Editing a minibinder against a DUF4189 domain-containing protein

The target is a DUF4189 domain-containing protein from an unclassified Dyella.

Target sequence: MRYLSRWGSIATSNTTQKMGVSFGELSQSIAQRNAMERCASPDCRIDFTYRDQCVAVAWGATYSSMSSAMTVDEASAISMKRCRKKTSDCQIVYTECSPAEQVP

Starting binder sequence: MSLEELVRRADPASIERIVLELIETYKREGKRGARRLLRRILRQFRGSKQEGLSMAYQLIMGLIKEAKVSKDKKAIKEIQKILASVFVREHK

The two are predicted to dock like this:
């Protein structure tokens, strides 16, 4: 049995505040390219890239945080902890998993 | 300019207008009005989870920005909570 890594990424723009996400991609470069394309603003940049894990994004009153872990629950706990250190009213608003794919 | 046209443009000025509309709607109609307006906005992206996520992000960041200058901070915080709930429900 073999496992193929699966990648995800998040890109954002400071000027338009648009966001692009990708998950389940075959390589880092594909994940980042797709997130950037979906962000669709000239000043988009990659904020977070992860592999074979789950991501959680928390939004708070003045700050957002992104973290990955093997499960959504773990990623969410990390992101909420980081968010609560910086601001109030933190809530999880995006989760996604990009697990390695088992192939024959 | 209609709400739908503002959502279609999705430029910073249009997002600011939408955020102000959300605040006024919350003040006039409470949580129910704000939820109704947010669902109206986000349902325009039912065919594109990615575009829906991007619009929700623009709105939350616009609300955060408005909270720095607005006296309606409590309304803004409540709208932020409603937005997160509506977005998650619309994109399950």
């Amino acid at each position: 049995m073999r496992y193929l890594s699966r990648w995800g990424s998040i890109a954002t723009s400071n000027t338009t505040q648009k966001m692009g996400v990708s998950f389940g991609e075959l390589s880092q470069s594909i994940a980042q390219r797709n997130a950037m394309e979906r962000c669709a603003s000239p000043d988009c940049r990659i904020d977070f890239t992860y592999r074979d894990q789950c991501v959680a994004v928390a939004w708070g009153a003045t700050y957002s945080s992104m973290s990955s872990a093997m499960t959504v629950d773990e990623a969410s706990a990390i992101s909420m902890k980081r968010c609560r250190k910086k601001t109030s009213d933190c809530q999880i608003v995006y989760t996604e998993c990009s697990p390695a794919e088992q192939v024959p | 300019m209609s709400l739908e046209e503002l959502v279609r443009r999705a430029d910073p000025a249009s997002i600011e207008r939408i955020v102000l509309e959300l605040i006024e709607t919350y003040k006039r109609e409470g949580k129910r009005g704000a939820r109704r307006l947010l669902r109206r906005i986000l349902r325009q992206f039912r065919g594109s989870k990615q575009e829906g996520l991007s619009m929700a992000y623009q709105l939350i960041m616009g609300l955060i920005k408005e909270a720095k200058v607005s006296k309606d901070k409590k309304a803004i915080k409540e709208i932020q909570k409603i937005l997160a709930s509506v977005f998650v429900r619309e994109h399950k």

All structures and binding outcomes here are computed predictions, not measurements.

1. What does Phe45His do to the starting binder, the first parent sequence? The design comes out about level in the prediction, and the edit is not kept. Binder position 45 lies in helix 3, where neither phenylalanine nor the more polar histidine makes lasting contact with the target, which probably explains why the swap matters so little.

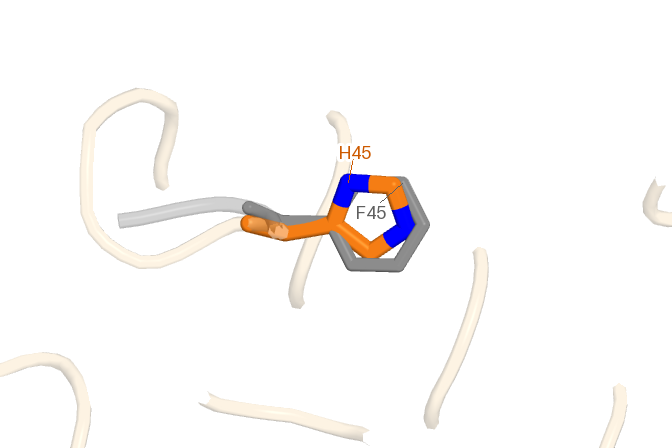
Phe45His, with the old side chain in gray and the new one in orange; target residues, blue in the close-ups, are too distant to be drawn here. In every panel, a dashed line is a polar contact in that particular model; a bond that most other predictions lack is treated as absent in the text.

2. How does Ser54Gly + Phe87Leu fare? It falls far behind the parent sequence in silico. In helix 4, the binder's Ser54 rests against target Met19 and hydrogen-bonds to its backbone, while Phe87 in helix 5 only grazes target Val93. The edited binder cannot be placed reliably, so its contacts are unknown. Glycine removes the hydroxyl and tends to loosen helices, a plausible cause, though Phe87Leu may contribute.

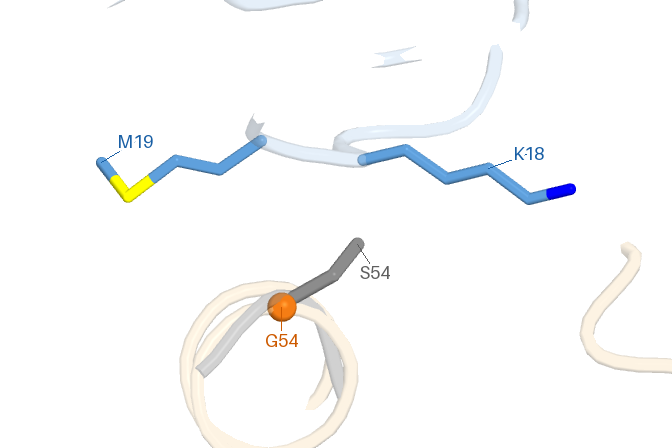
Ser54Gly, laid onto the earlier design's pose, with target Lys18 and Met19.

3. What follows from Gln58His + Lys81Arg? The design underperforms the parent sequence by a wide margin in silico. Binder Gln58, in helix 4, hydrogen-bonds to the backbone of target Thr16 and lies along target Gln17 and Lys18. Binder Lys81, in helix 5, touches target Asp89. No dependable model of the new complex emerges. Arginine keeps the positive charge, so suspicion leans toward histidine, whose ring may not reproduce glutamine's reach.

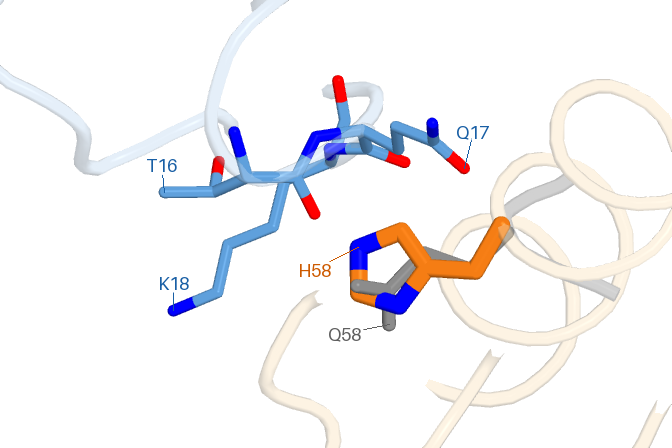
Gln58His beside target Thr16, Gln17 and Lys18.

4. Where does Ile60Leu + Glu66Tyr, both in helix 4, leave the binder? It comes out ahead in the prediction and becomes the parent sequence. Binder Leu60 sits against target Trp59 just as isoleucine does, and position 66 has no persistent target contact with either side chain. Leucine favors helices and may fit the indole ring better, but the contacts do not reveal which edit helps.

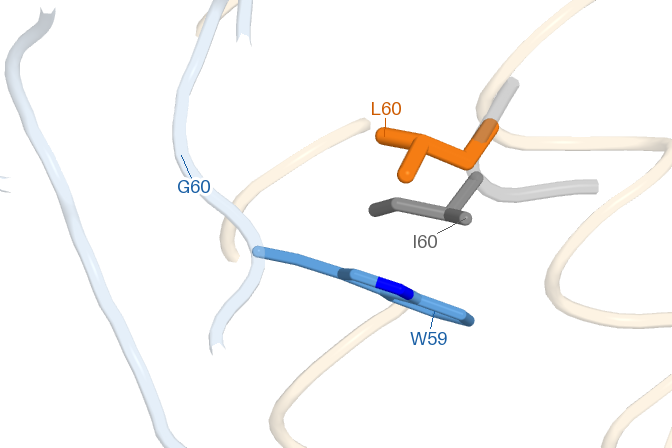
Ile60Leu with target Trp59 and Gly60.

5. How does Gln58Pro + Ala84Val compare with this parent sequence? It comes out far behind in the prediction. Binder Pro58 still touches target Gln17 but gives up target Lys18 and the hydrogen bond to target Thr16. Nearby, binder Ser54 loses its hold on target Met19. In helix 5, Val84 retains target Gln91 and adds target Val93. Proline lacks a backbone amide hydrogen and may distort helix 4, outweighing any added packing.

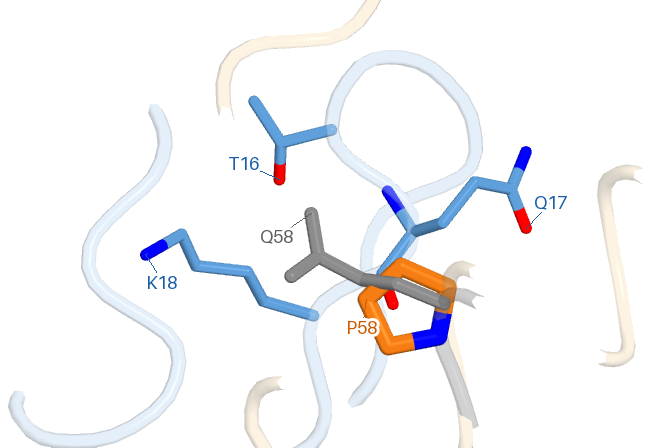
Gln58Pro next to target Thr16, Gln17 and Lys18.

6. What is the effect of Pro12Arg + Met61Glu? The design heavily underperforms the parent sequence in silico. In helix 2, binder position 12 trades contact with target Thr16 for a hydrogen bond to the backbone of target Thr15. In helix 4, Glu61 touches target Gln17, as methionine does. Placing a carboxylate there with no apparent charge partner may be costly, although losing the proline could also matter.

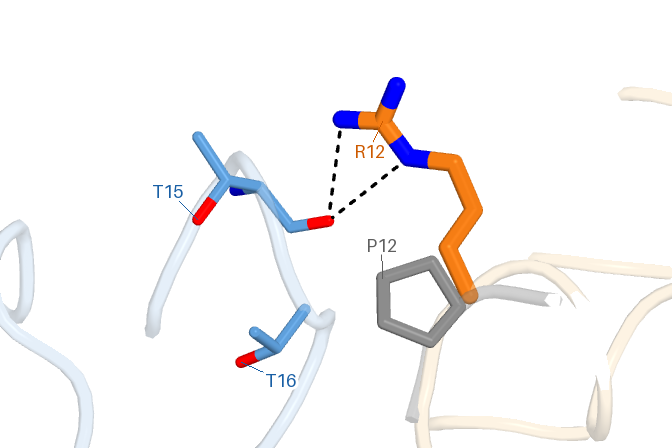
Pro12Arg with target Thr15 and Thr16.

7. What happens with Ile64Leu + Phe87Val? The prediction puts it far behind the parent sequence. Before the edits, binder Ile64 in helix 4 leans on the target loop at Ala61 and Thr62, and binder Phe87 covers target Val93. Afterward, the binder's placement is uncertain. Both edits preserve hydrophobic character, which suggests that shape or size matters at one or both sites.

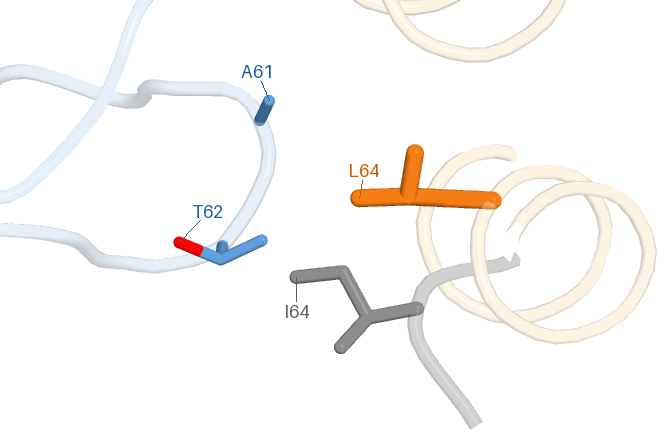
Ile64Leu, laid onto the earlier design's pose, with target Ala61 and Thr62.

8. How does Lys49Met + Phe87Ile perform? It underperforms the parent sequence in silico. Binder Met49, in helix 4, keeps lysine's contact with target Tyr94, and binder Ile87 reaches target Trp59 as well as Val93. However, binder Leu53 parts from target Trp59, and binder Gln80 loses its packing and hydrogen bond with target Ala61. The local gain may not repay these losses elsewhere.

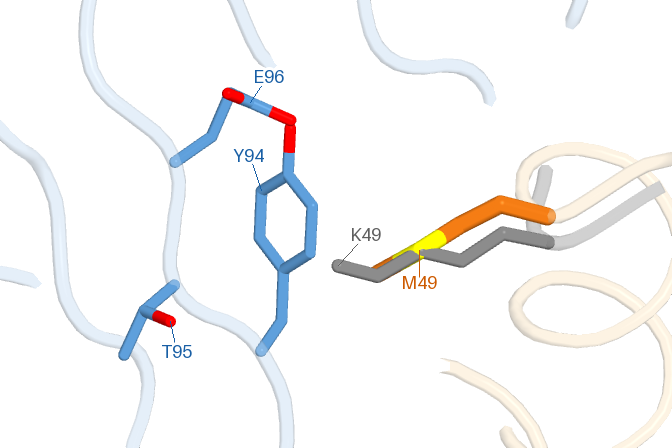
Lys49Met near target Tyr94, Thr95 and Glu96.

9. What comes of Gln80Met + Ala84His, both in helix 5? The design comes out behind the parent sequence in the prediction. Binder Gln80's hydrogen bond to the backbone of target Ala61 disappears, and Met80 instead bonds through its own backbone to target Gln91. Binder His84 merely brushes target Gln91, Ile92 and Val93, whereas alanine sits against that glutamine. Contacts along helix 4 also change, suggesting a less favorable seating of the binder.

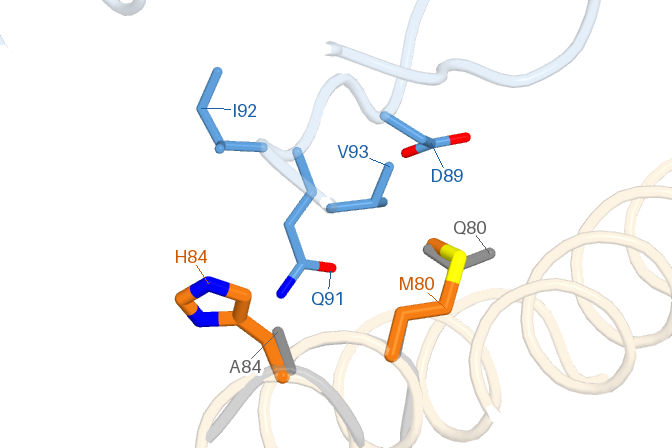
Gln80Met + Ala84His, with the old binder laid onto the new pose, beside target Asp89, Gln91, Ile92 and Val93.

10. Where does Tyr57Glu + Ala84Ile stand? It comes out far behind the parent sequence in the prediction. Binder Tyr57, in helix 4, nestles among target Thr12, Gln17, Met19 and Trp59, while binder Ala84 meets target Gln91. The new complex is too uncertain to assign contacts. A charged glutamate probably suits the partly hydrophobic pocket less than a ring does, though isoleucine's bulk could also interfere.

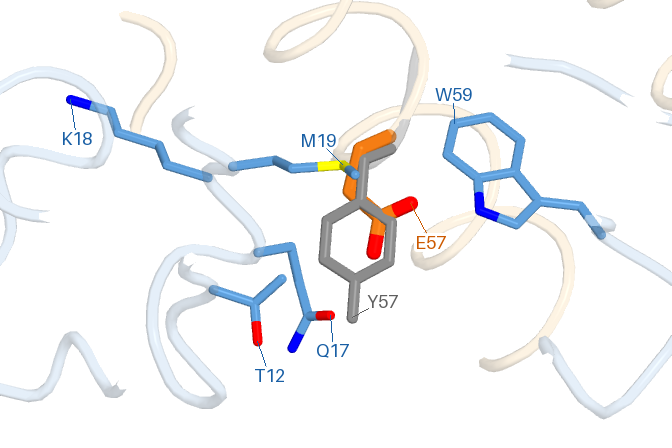
Tyr57Glu with target Thr12, Gln17, Lys18, Met19 and Trp59.

11. What does Gln58Thr + Ala84Asn yield? The design strongly underperforms the parent sequence in silico. With no reliable placement, only the old contacts offer clues: threonine may be too short to replace binder Gln58's hydrogen bond to target Thr16, and asparagine adds polar bulk beside target Gln91. Histidine, proline and threonine at binder position 58 all accompany large setbacks, but always alongside another edit.

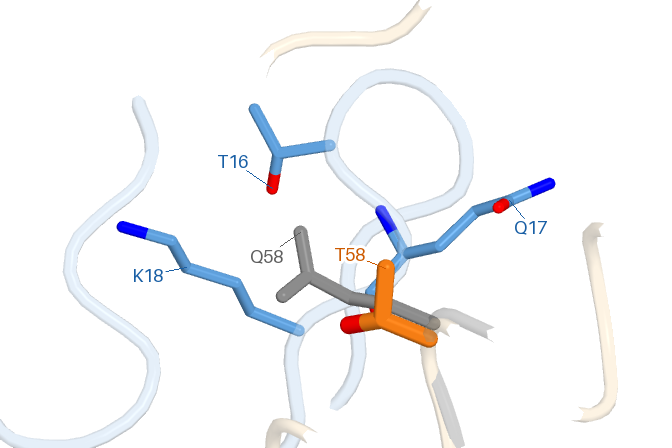
Gln58Thr alongside target Thr16, Gln17 and Lys18.

12. How does Tyr57His fare? It outperforms the parent sequence in silico and is carried forward. Binder His57 retains tyrosine's contacts with target Thr12, Gln17, Met19 and Trp59, and adds a hydrogen bond to the backbone of target Gln17. Binder Lys77 also gains contact with target Ala61. This lone edit earns the credit, probably because imidazole still fills the pocket with a flat ring while bringing a nitrogen within bonding distance.

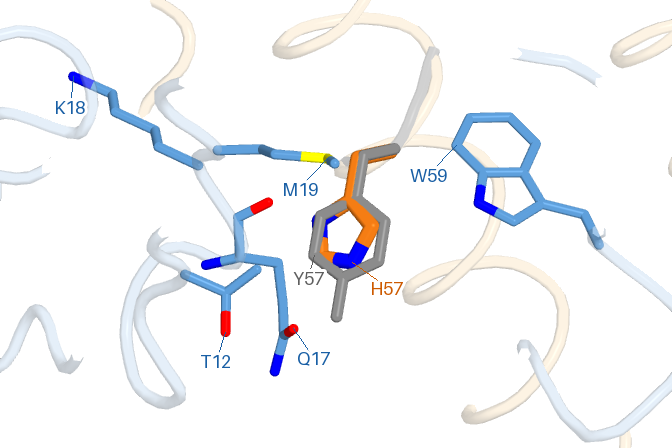
Tyr57His with target Thr12, Gln17, Lys18, Met19 and Trp59.

13. What does Leu22Ala change? The design roughly ties with the parent sequence in the prediction and is not adopted. Neither side chain at binder position 22, in helix 2, consistently meets the target. Binder Lys77 loses its contact with target Ala61, which suggests that this contact contributes little.

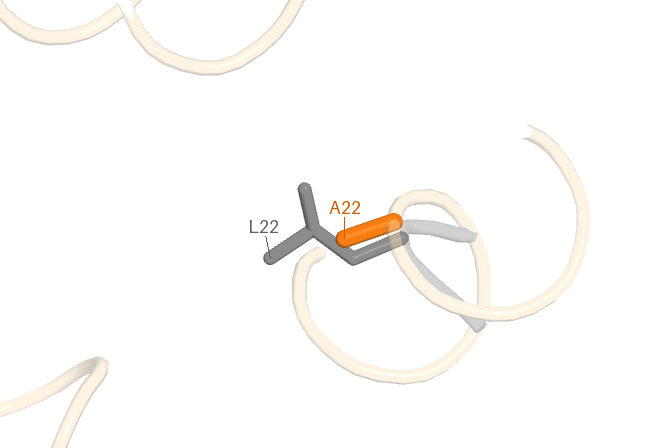
Leu22Ala, with no target residue near enough to be drawn.

14. What results from Ala84Pro + Phe87Tyr? It performs about the same in silico, so the parent sequence stays. Binder Pro84 still meets target Gln91, and binder Tyr87 still covers target Val93, perhaps because one remains compact and the other aromatic. Binder Lys49 gains a hydrogen bond to the backbone of target Thr95 and a salt bridge with target Glu96, while binder Ile64 leaves target Ala61 and Thr62. These changes may cancel.

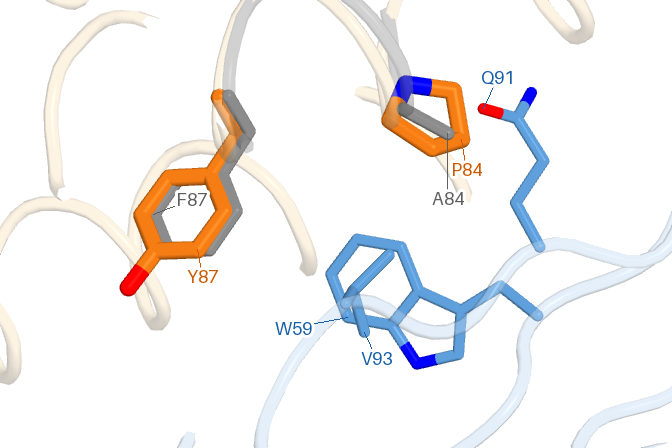
Ala84Pro + Phe87Tyr near target Trp59, Gln91 and Val93.

15. How does Gln80Phe + Lys81Ser compare? It comes out behind the parent sequence in the prediction. Binder Phe80 touches target Ala61 but cannot supply glutamine's hydrogen bond to that backbone. Binder Ser81 only skims target Gln91, abandoning lysine's salt bridge with target Asp89. Losing either polar interaction could account for the decline.

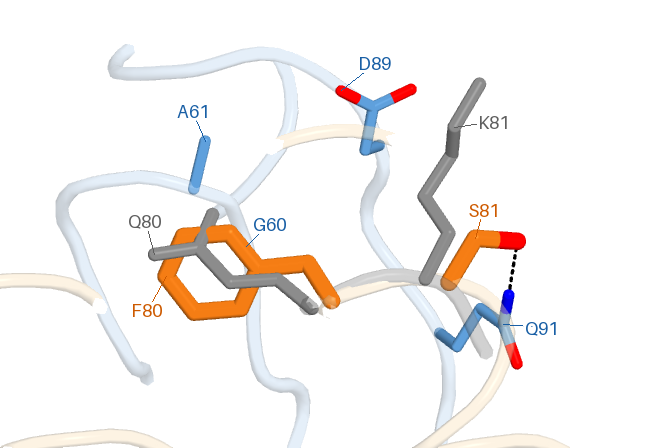
Gln80Phe + Lys81Ser with target Gly60, Ala61, Asp89 and Gln91.

16. What happens with Ile64Arg + Lys77Trp? The design outperforms the parent sequence in silico and replaces it. Where isoleucine simply rests on the target loop, binder Arg64 hydrogen-bonds to the backbones of target Gly60, Ala61 and Tyr63 and to target Ser64, while lying along target Thr62 and Tyr63. In helix 5, Trp77 sits against target Ala61 and Thr62, giving up lysine's hydrogen bond to target Ser88 and salt bridge with target Asp89. Arginine's long, donor-rich side chain seems well suited to the loop's carbonyls, but the edits' contributions cannot be separated.

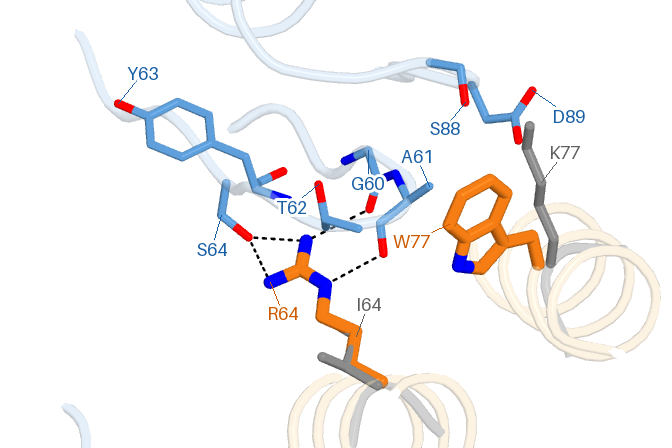
Ile64Arg + Lys77Trp with target Gly60 through Ser64, Ser88 and Asp89.

17. What is the effect of Ala56Asp + Ala84Ile? The prediction leaves it far behind the parent sequence. Binder Ala56, in helix 4, lies against target Trp59, and binder Ala84 lightly touches target Trp59, Gln91 and Val93. The edited binder has no trustworthy placement. Pressing a charge against the indole is probably unfavorable, yet Ala84Ile also appears in design 10 and may share the blame.

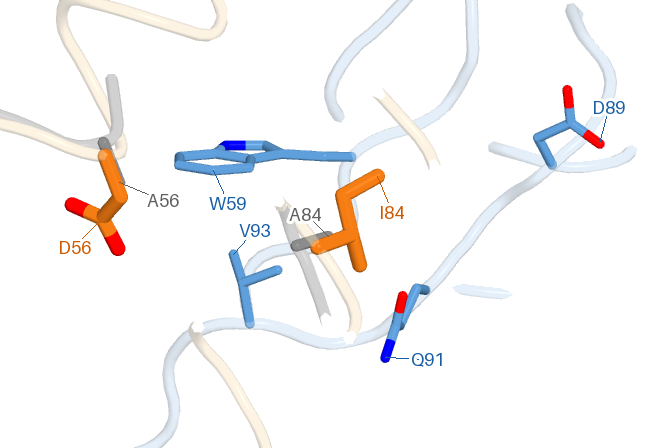
Ala56Asp + Ala84Ile, laid onto the earlier design's pose, with target Trp59, Asp89, Gln91 and Val93.

18. How does Leu53Met + His57Met, both in helix 4, perform? It greatly underperforms the parent sequence in silico. Binder Met53 keeps target Met19 and Tyr94 but exchanges target Trp59 for Val21. Binder Met57 keeps target Met19 and Trp59 but loses target Thr12 and Gln17, including the backbone hydrogen bond. Binder Met61 and Arg64 now reach target Trp59, while binder Ala56 leaves it. This rearranged packing may be a poor substitute for histidine's ring and bond, though either edit could be responsible.

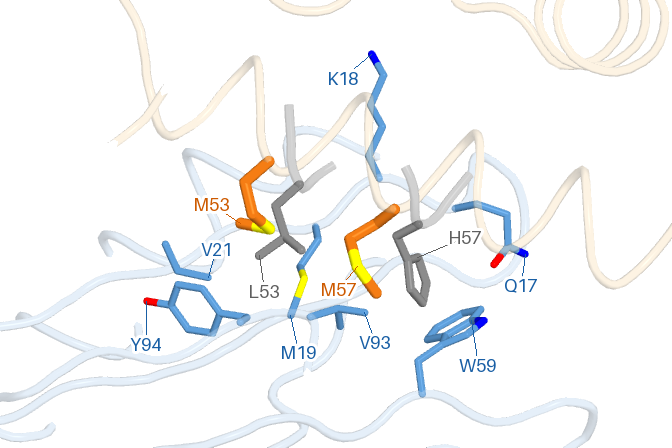
Leu53Met + His57Met with target Gln17, Lys18, Met19, Val21, Trp59, Val93 and Tyr94.

The best overall is design 16, which carries Tyr57His + Ile60Leu + Ile64Arg + Glu66Tyr + Lys77Trp. It comes out far ahead of the starting binder in the prediction, with a confidently modelled interface.

Final binder sequence: MSLEELVRRADPASIERIVLELIETYKREGKRGARRLLRRILRQFRGSKQEGLSMAHQLLMGLRKYAKVSKDKKAIWEIQKILASVFVREHK

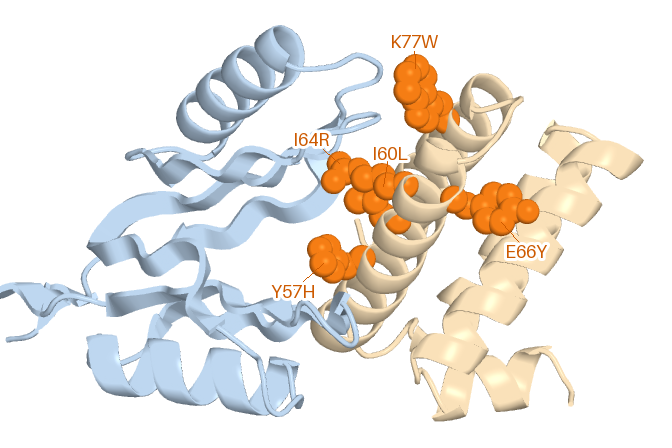
The whole final complex, with the target in pale blue, the binder in pale orange and side chains that differ from the start as orange spheres.

The predictions favor a binder whose helix 4 combines hydrophobic packing with hydrogen bonds to the target's backbone. Binder Gln50, Ser54, His57 and Gln58 supply those bonds along target Thr16 to Val21, with histidine at 57 the only gain traced to a single edit. Nonpolar binder Leu53, Ala56 and Leu60 cover target Trp59. Binder Arg64 and Trp77 are favored as a pair against the target loop around Ala61. In helix 5, the models support keeping Gln80 to bond with that loop, Lys81 opposite target Asp89, a compact residue at 84 and an aromatic ring at 87 over target Val93.

The predictions disfavor acidic side chains at binder positions 56, 57 and 61, glycine at 54, replacement of Gln58 and hydrophobic residues at 80, although each warning rests on paired edits. The lone edits away from the interface, at binder positions 22 and 45, leave predicted binding about the same.